Side-chain swaps in a nanobody against an archaeal NifU family protein

The target is an archaeal SUF system NifU family Fe-S cluster assembly protein, or possibly one domain of it.

Target sequence: MTDSEMQIQVILDHYKDPRNYGEIKNETVSITEANPVCGDTLHFSLLIEGGILADIKFMGQGCSISQASASMLTESVKGKQVSWIKKLKPEFVLEMIGIELGPAREKCALLSYNTLMKALKPYE

Starting nanobody, numbered sequentially along the chain: QVQLQESGGGLVQAGGSLRLSCAASGTSVSSYFMGWYRQAPGKERELVAGIMPGGSTGYADSVKSRFTISRDNAKNTVYLQMNSLKPEDTAVYYCAAIDLDDLAKEYWGQGTQVTVSS

Here is the predicted structure of the unmutated complex.
Amino acid sequence: MTDSEMQIQVILDHYKDPRNYGEIKNETVSITEANPVCGDTLHFSLLIEGGILADIKFMGQGCSISQASASMLTESVKGKQVSWIKKLKPEFVLEMIGIELGPAREKCALLSYNTLMKALKPYE
Amino acid sequence: QVQLQESGGGLVQAGGSLRLSCAASGTSVSSYFMGWYRQAPGKERELVAGIMPGGSTGYADSVKSRFTISRDNAKNTVYLQMNSLKPEDTAVYYCAAIDLDDLAKEYWGQGTQVTVSS
Repeated sequence: MTDSEMQIQVILDHYKDPRNYGEIKNETVSITEANPVCGDTLHFSLLIEGGILADIKFMGQGCSISQASASMLTESVKGKQVSWIKKLKPEFVLEMIGIELGPAREKCALLSYNTLMKALKPYE
Repeated sequence: QVQLQESGGGLVQAGGSLRLSCAASGTSVSSYFMGWYRQAPGKERELVAGIMPGGSTGYADSVKSRFTISRDNAKNTVYLQMNSLKPEDTAVYYCAAIDLDDLAKEYWGQGTQVTVSS
């Protein structure tokens, strides 16, 4: 685990070079959520095969922290069992970000988590 | 509009000390993540020390305990105290300000050369 202030470089990398950016054609489910405080939006496209998150892509606009968070989260959960992903708690994302955020920026970071959990809710 | 000016670089013998200054204008240093980066010839730029708006600090392992970042809000200036300098610390040192509300907004100084002779 890197020093939290040095973690800013990881966040910037994910913002500037986002992983899993785009849309999936023939997706199982897609969802768009917004953060009303910041006006951020986040769109996830998921491909679920045999209880596995086989592919995930995101697009979004707004807060840079929400975009970086989506890049990091999608990279972490791609290829994992849906049942395992559904057990993740918000702290998983906050620890993945790894720097201290104020309450408003925490909401930006958690948009990715909330969007993913809503998309997965009807699946096992 | 936001401008950062580094100063305090120079030639120093190994084991010596230098204090770098980064004077800011067009914004407050307390509003941004402020970082000192360095780039040696043939190497990529690396973050060596940073200070968050709330005042918490962090350091690269290679400089931990030898370098100290600090901030003087009244002078709108960020400092890097560099002690026990080694030849491998030789680099151009850059001050940067990063807006945590918009990560696309990065501001960079022109750099100051630090050379540590053996």

All structures are computer models, and the binding effects are predicted from them rather than measured.

Step 1. Looking at p.Gly58Pro with p.Tyr59Pro, the predicted binding verdict is unfavorable against the starting design. Both CDR2 residues originally graze target Asp3 and Met6, and Gly58 also brushes Glu5. The variant has no reliable pose. Consecutive prolines restrict the backbone and remove two amide hydrogens, which may distort this stretch. The start remains the working design.

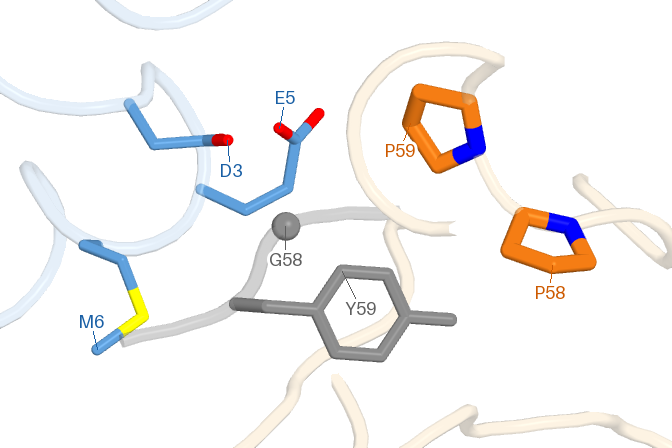
p.Gly58Pro and p.Tyr59Pro, overlaid on the earlier pose, with old side chains in gray, new ones in orange and target Asp3, Glu5 and Met6 in blue. Dashes in these pictures mark polar contacts in a single prediction; the text follows the consensus of the predictions, so the two can differ.

Step 2. Predicted affinity following p.Gly50Met and p.Tyr59Phe turns out much lower. In CDR2, Gly50 lies lightly against target Glu5, and Tyr59 against Asp3 and Met6. The new contacts cannot be modeled with confidence. Adding a long side chain is a greater change than removing a hydroxyl, but the effects are not separated, and both swaps are dropped.

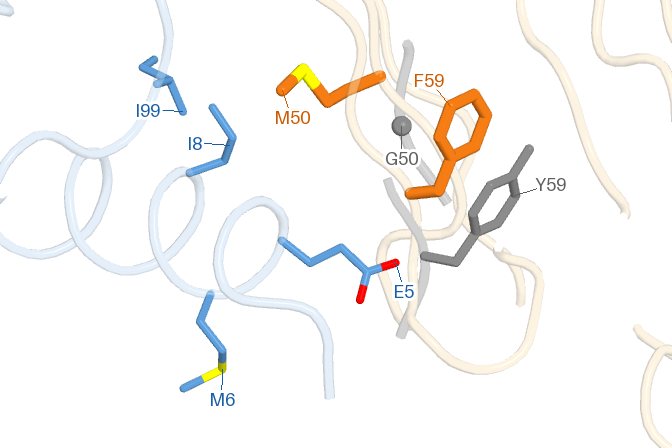
p.Gly50Met and p.Tyr59Phe near target Glu5, Met6, Ile8 and Ile99.

Step 3. Modeled binding after p.Phe33Asn and p.Glu106Arg is weaker. Before the swaps, Phe33 in CDR1 packs against target Ile8, and Glu106 in CDR3 forms a salt bridge with target Lys16. The variant's placement is uncertain, but asparagine offers less nonpolar surface and arginine would bring like charges together. Either could explain the loss, and neither is kept.

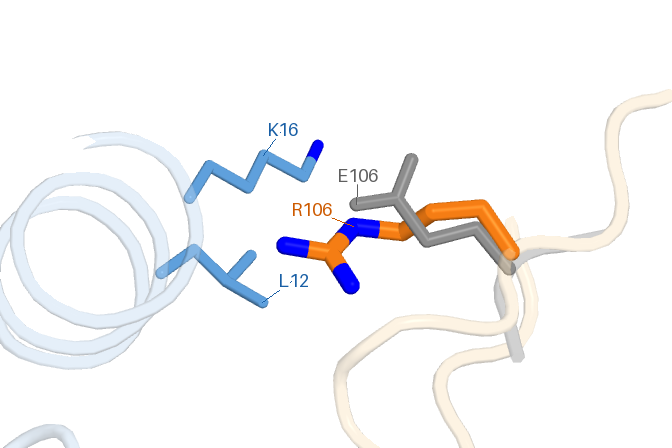
p.Glu106Arg, overlaid on the earlier pose, beside target Leu12 and Lys16.

Step 4. Computed affinity following p.Met52Leu and p.Ala104Pro, with the working design as reference, decreases sharply. Met52 in CDR2 rests on target Glu5 and Ile99, and Ala104 in CDR3 on target Tyr15. No dependable pose emerges. Leucine preserves hydrophobic character while proline could reshape the loop, though this step alone cannot assign the cause. The pair is discarded.

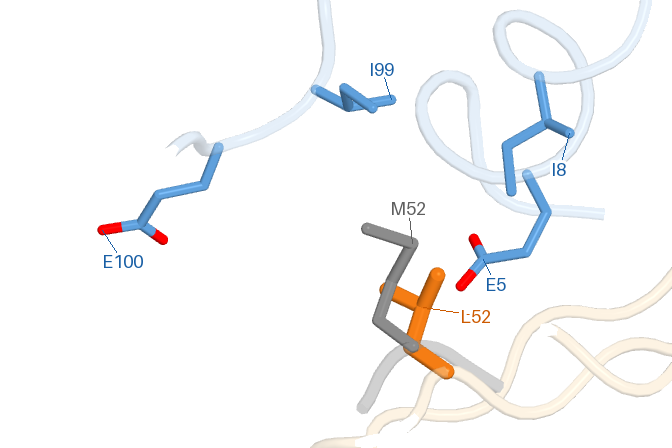
p.Met52Leu among target Glu5, Ile8, Ile99 and Glu100.

Step 5. When p.Gly50Thr goes into the binder, predicted affinity falls steeply. Gly50 makes only glancing contact with target Glu5, and the threonine variant cannot be placed reliably. Together with the methionine in step 2, this suggests that the position has little room for a side chain or needs glycine's backbone freedom. Gly50 stays.

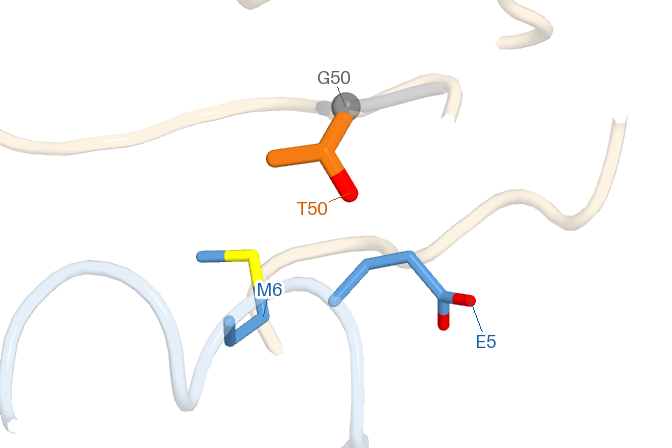
p.Gly50Thr, overlaid on the earlier pose, near target Glu5 and Met6.

Step 6. The modeled complex suggests that p.Ser56Thr with p.Leu100Asn greatly loosens binding. In the working design, Ser56 in CDR2 hydrogen-bonds to target Glu5, and Leu100 in CDR3 lies against target Arg105. The variant's contacts are unresolved. Threonine retains a hydroxyl but adds a branch, while asparagine gives up nonpolar surface suited to arginine's aliphatic stem. Either may matter, and neither is retained.

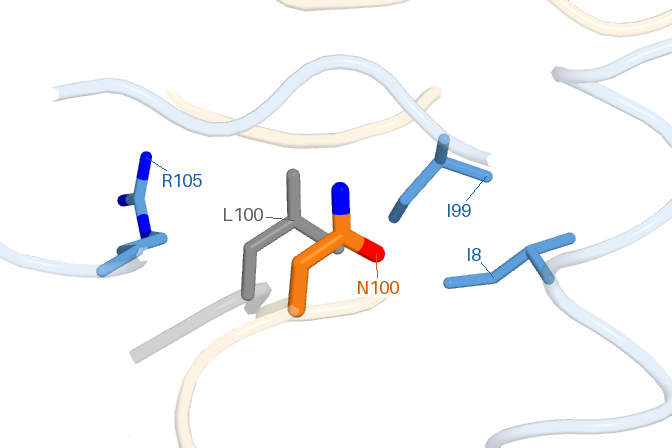
p.Leu100Asn, overlaid on the earlier pose, with target Ile8, Ile99 and Arg105.

Step 7. For p.Ser31Glu with p.Gly58Ser, the predicted verdict is favorable. CDR1 position 31 has no steady target contact before or after. Ser58 settles against target Met6, where glycine only skims Asp3, Glu5 and Met6. Meanwhile, framework Tyr37 loses its hydrogen bond to target Gln9, and binder Met52 its packing against Glu5. These mixed changes do not clearly explain the gain or single out either swap. Both enter the working design.

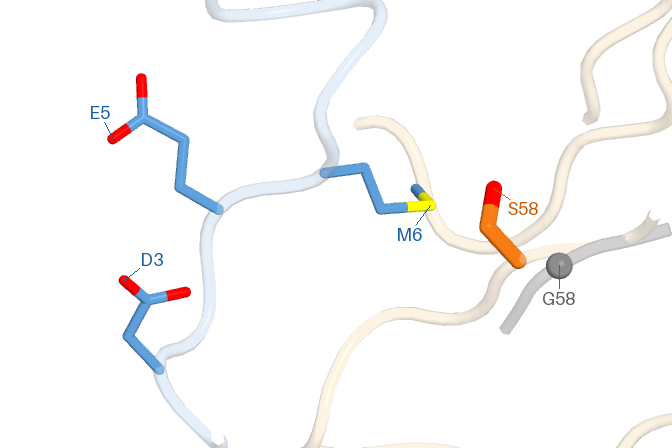
p.Gly58Ser beside target Asp3, Glu5 and Met6.

Step 8. Predicted affinity following p.Leu103Met turns out higher. Leu103 in CDR3 packs against target Leu12, Tyr15 and Ser64, with a backbone hydrogen bond to Ser64. Methionine preserves all of this and also reaches target Ile11 and Ile65. Its longer, flexible chain probably fills this largely hydrophobic site between helices more completely. Met103 is carried forward.

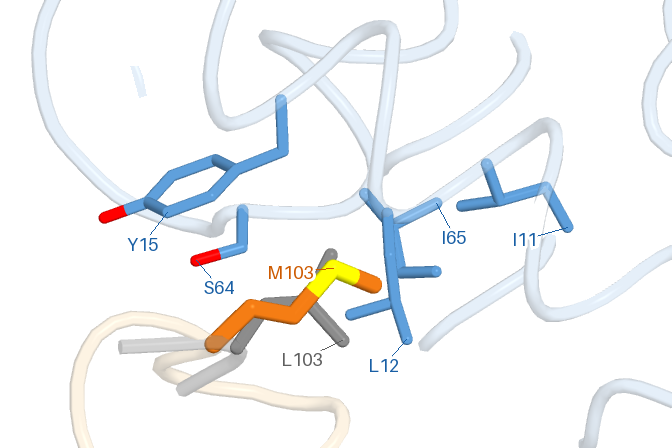
p.Leu103Met among target Ile11, Leu12, Tyr15, Ser64 and Ile65.

Step 9. Modeled binding after p.Ala104Gly is about the same. Ala104 now only brushes target Tyr15, and glycine does likewise, so the methyl group appears to contribute little. The working design keeps alanine.

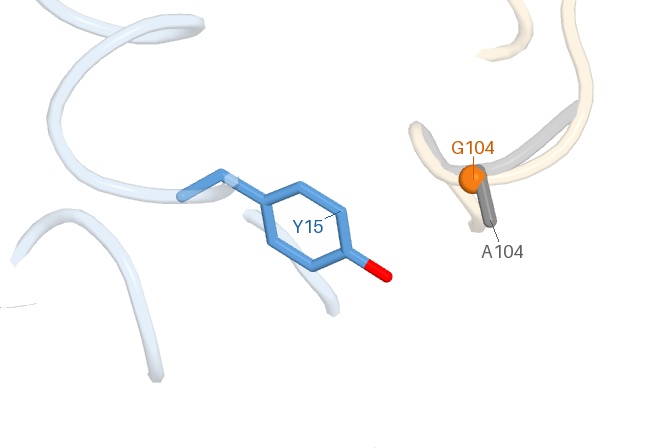
p.Ala104Gly next to target Tyr15.

Step 10. Relative to the working design, computed affinity following p.Asp101Leu and p.Ala104Thr decreases sharply. Asp101 in CDR3 makes a salt bridge with target Arg105 and a backbone-to-backbone hydrogen bond with target Ser64, while Ala104 grazes Tyr15. The variant yields no trustworthy pose. Leucine cannot pair with a charge, and threonine adds bulk beside Met103, so both may contribute. Neither is adopted.

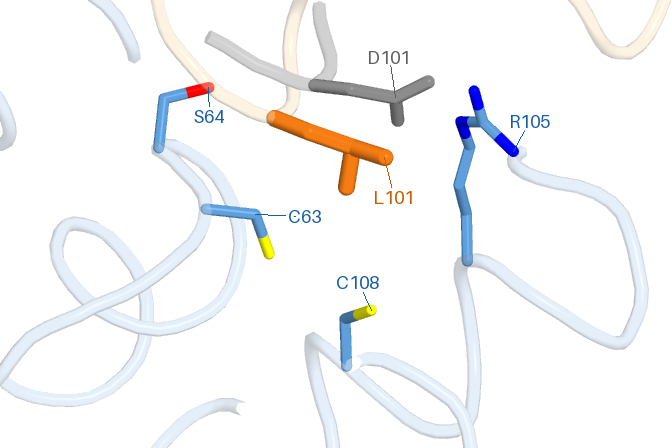
p.Asp101Leu near target Cys63, Ser64, Arg105 and Cys108.

Step 11. With p.Ala104Ile in the binder, predicted affinity falls steeply. Isoleucine packs against target Leu12, Tyr15 and Ser64, where alanine just reaches Tyr15, so the added contacts do not explain the result. Binder Met103 uses those same residues, and a branched neighbor may crowd it or strain the loop. A preference for small residues would fit the glycine and threonine variants too. Ala104 stays.

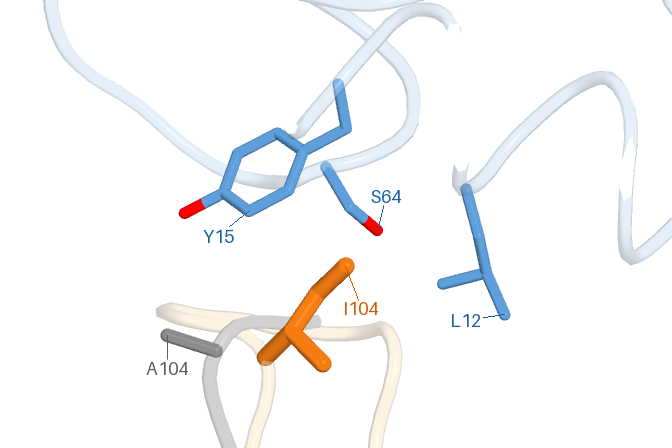
p.Ala104Ile against target Leu12, Tyr15 and Ser64.

Step 12. The modeled complex suggests that p.Asp101Gly greatly loosens binding. The salt bridge to target Arg105 and the backbone bond to Ser64 both disappear, leaving faint contact with Cys63, Ser64 and Arg105. Aspartate probably supplies charge pairing and also helps hold the loop in position. It is retained.

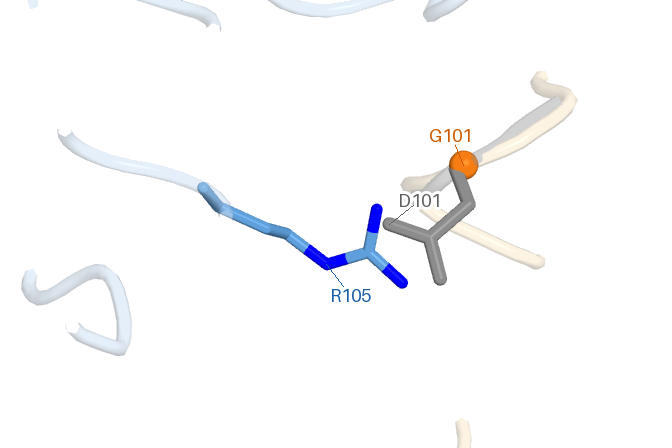
p.Asp101Gly opposite target Arg105.

Step 13. Looking at p.Met52Leu alone, the predicted verdict is favorable. Methionine and leucine both pack against target Ile99, so the contacts reveal no clear cause, although the less flexible leucine may fit more snugly. This points to p.Ala104Pro as the likelier liability in step 4, allowing for the changed background. Leu52 joins the working design.

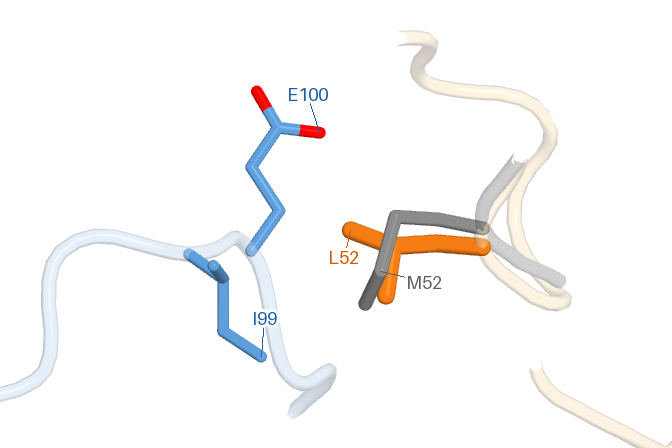
p.Met52Leu beside target Ile99 and Glu100.

Step 14. Predicted affinity following p.Ser58Asp and p.Leu100Pro turns out much lower. Ser58 by now has no steady target contact, while Leu100 still rests on target Arg105. The variant's pose is unresolved. Aspartate could be repelled by nearby target Asp3, and proline could distort CDR3 next to Asp101. The causes remain entangled, and both swaps are dropped.

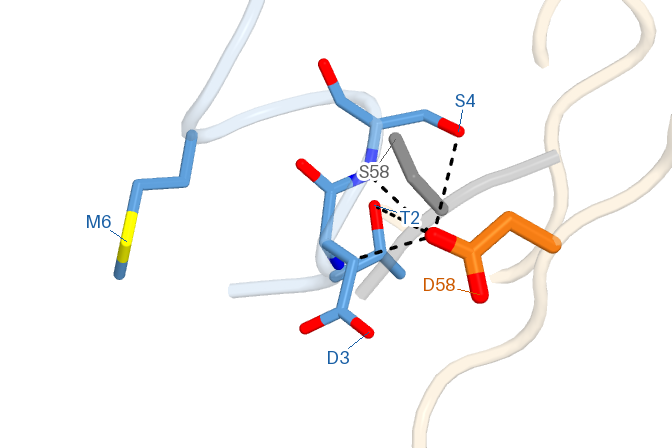
p.Ser58Asp near target Thr2, Asp3, Ser4 and Met6.

Step 15. Modeled binding after p.Ser58Gly and p.Asp101Leu is far weaker. Position 58 makes no lasting contact with either residue. Leu101 keeps the backbone bond to target Ser64 and packs against Cys63 and Arg105, and binder Glu31 gains a backbone hydrogen bond to Arg105, but the salt bridge is gone. Its loss is the likeliest explanation given step 12, although p.Ser58Gly may contribute. Neither swap is kept.

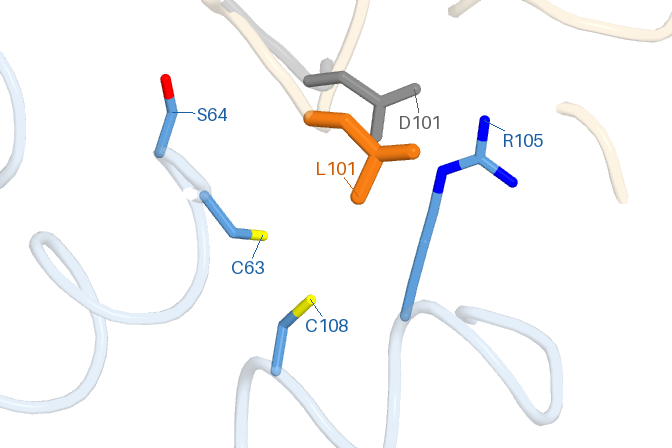
p.Asp101Leu with target Cys63, Ser64, Arg105 and Cys108.

The best design overall carries p.Ser31Glu, p.Met52Leu, p.Gly58Ser and p.Leu103Met. It has a confidently modeled interface and is predicted to bind far better than the start.

Final sequence: QVQLQESGGGLVQAGGSLRLSCAASGTSVSEYFMGWYRQAPGKERELVAGILPGGSTSYADSVKSRFTISRDNAKNTVYLQMNSLKPEDTAVYYCAAIDLDDMAKEYWGQGTQVTVSS

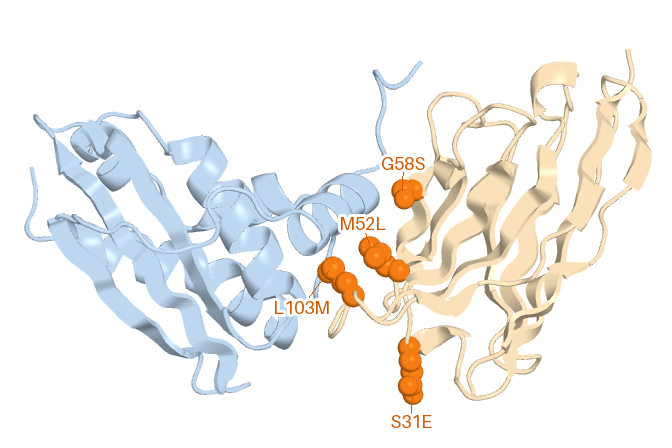
The final complex, with the target in pale blue, the binder in pale orange and side chains that differ from the start as orange spheres.

The predictions favor a binder that covers the target's hydrophobic helical surface and pairs with its basic residues. In CDR3, they favor a long, flexible nonpolar side chain at 103 to reach target Ile11, Leu12, Tyr15 and Ile65, and an acidic one at 101 for target Arg105. Both positions hydrogen-bond through the backbone to target Ser64. In CDR2, leucine is preferred to methionine at 52, against target Ile99. Glu31 and Ser58 are supported only as a pair.

Other contacts persist without being tested singly. Binder Phe33, Leu47, Ile98 and Leu100 pack against target Ile8, Gln9, Leu12 and Arg105, respectively. Binder Glu106 pairs with target Lys16, and binder Ser56 now hydrogen-bonds to target Glu100.

The predictions favor keeping glycine at binder position 50 and alanine or glycine at 104, and they argue against removing the charge at 101. Prolines at 58, 59, 100 and 104 and charge reversal at 106 also look unpromising, though each is seen only alongside another swap.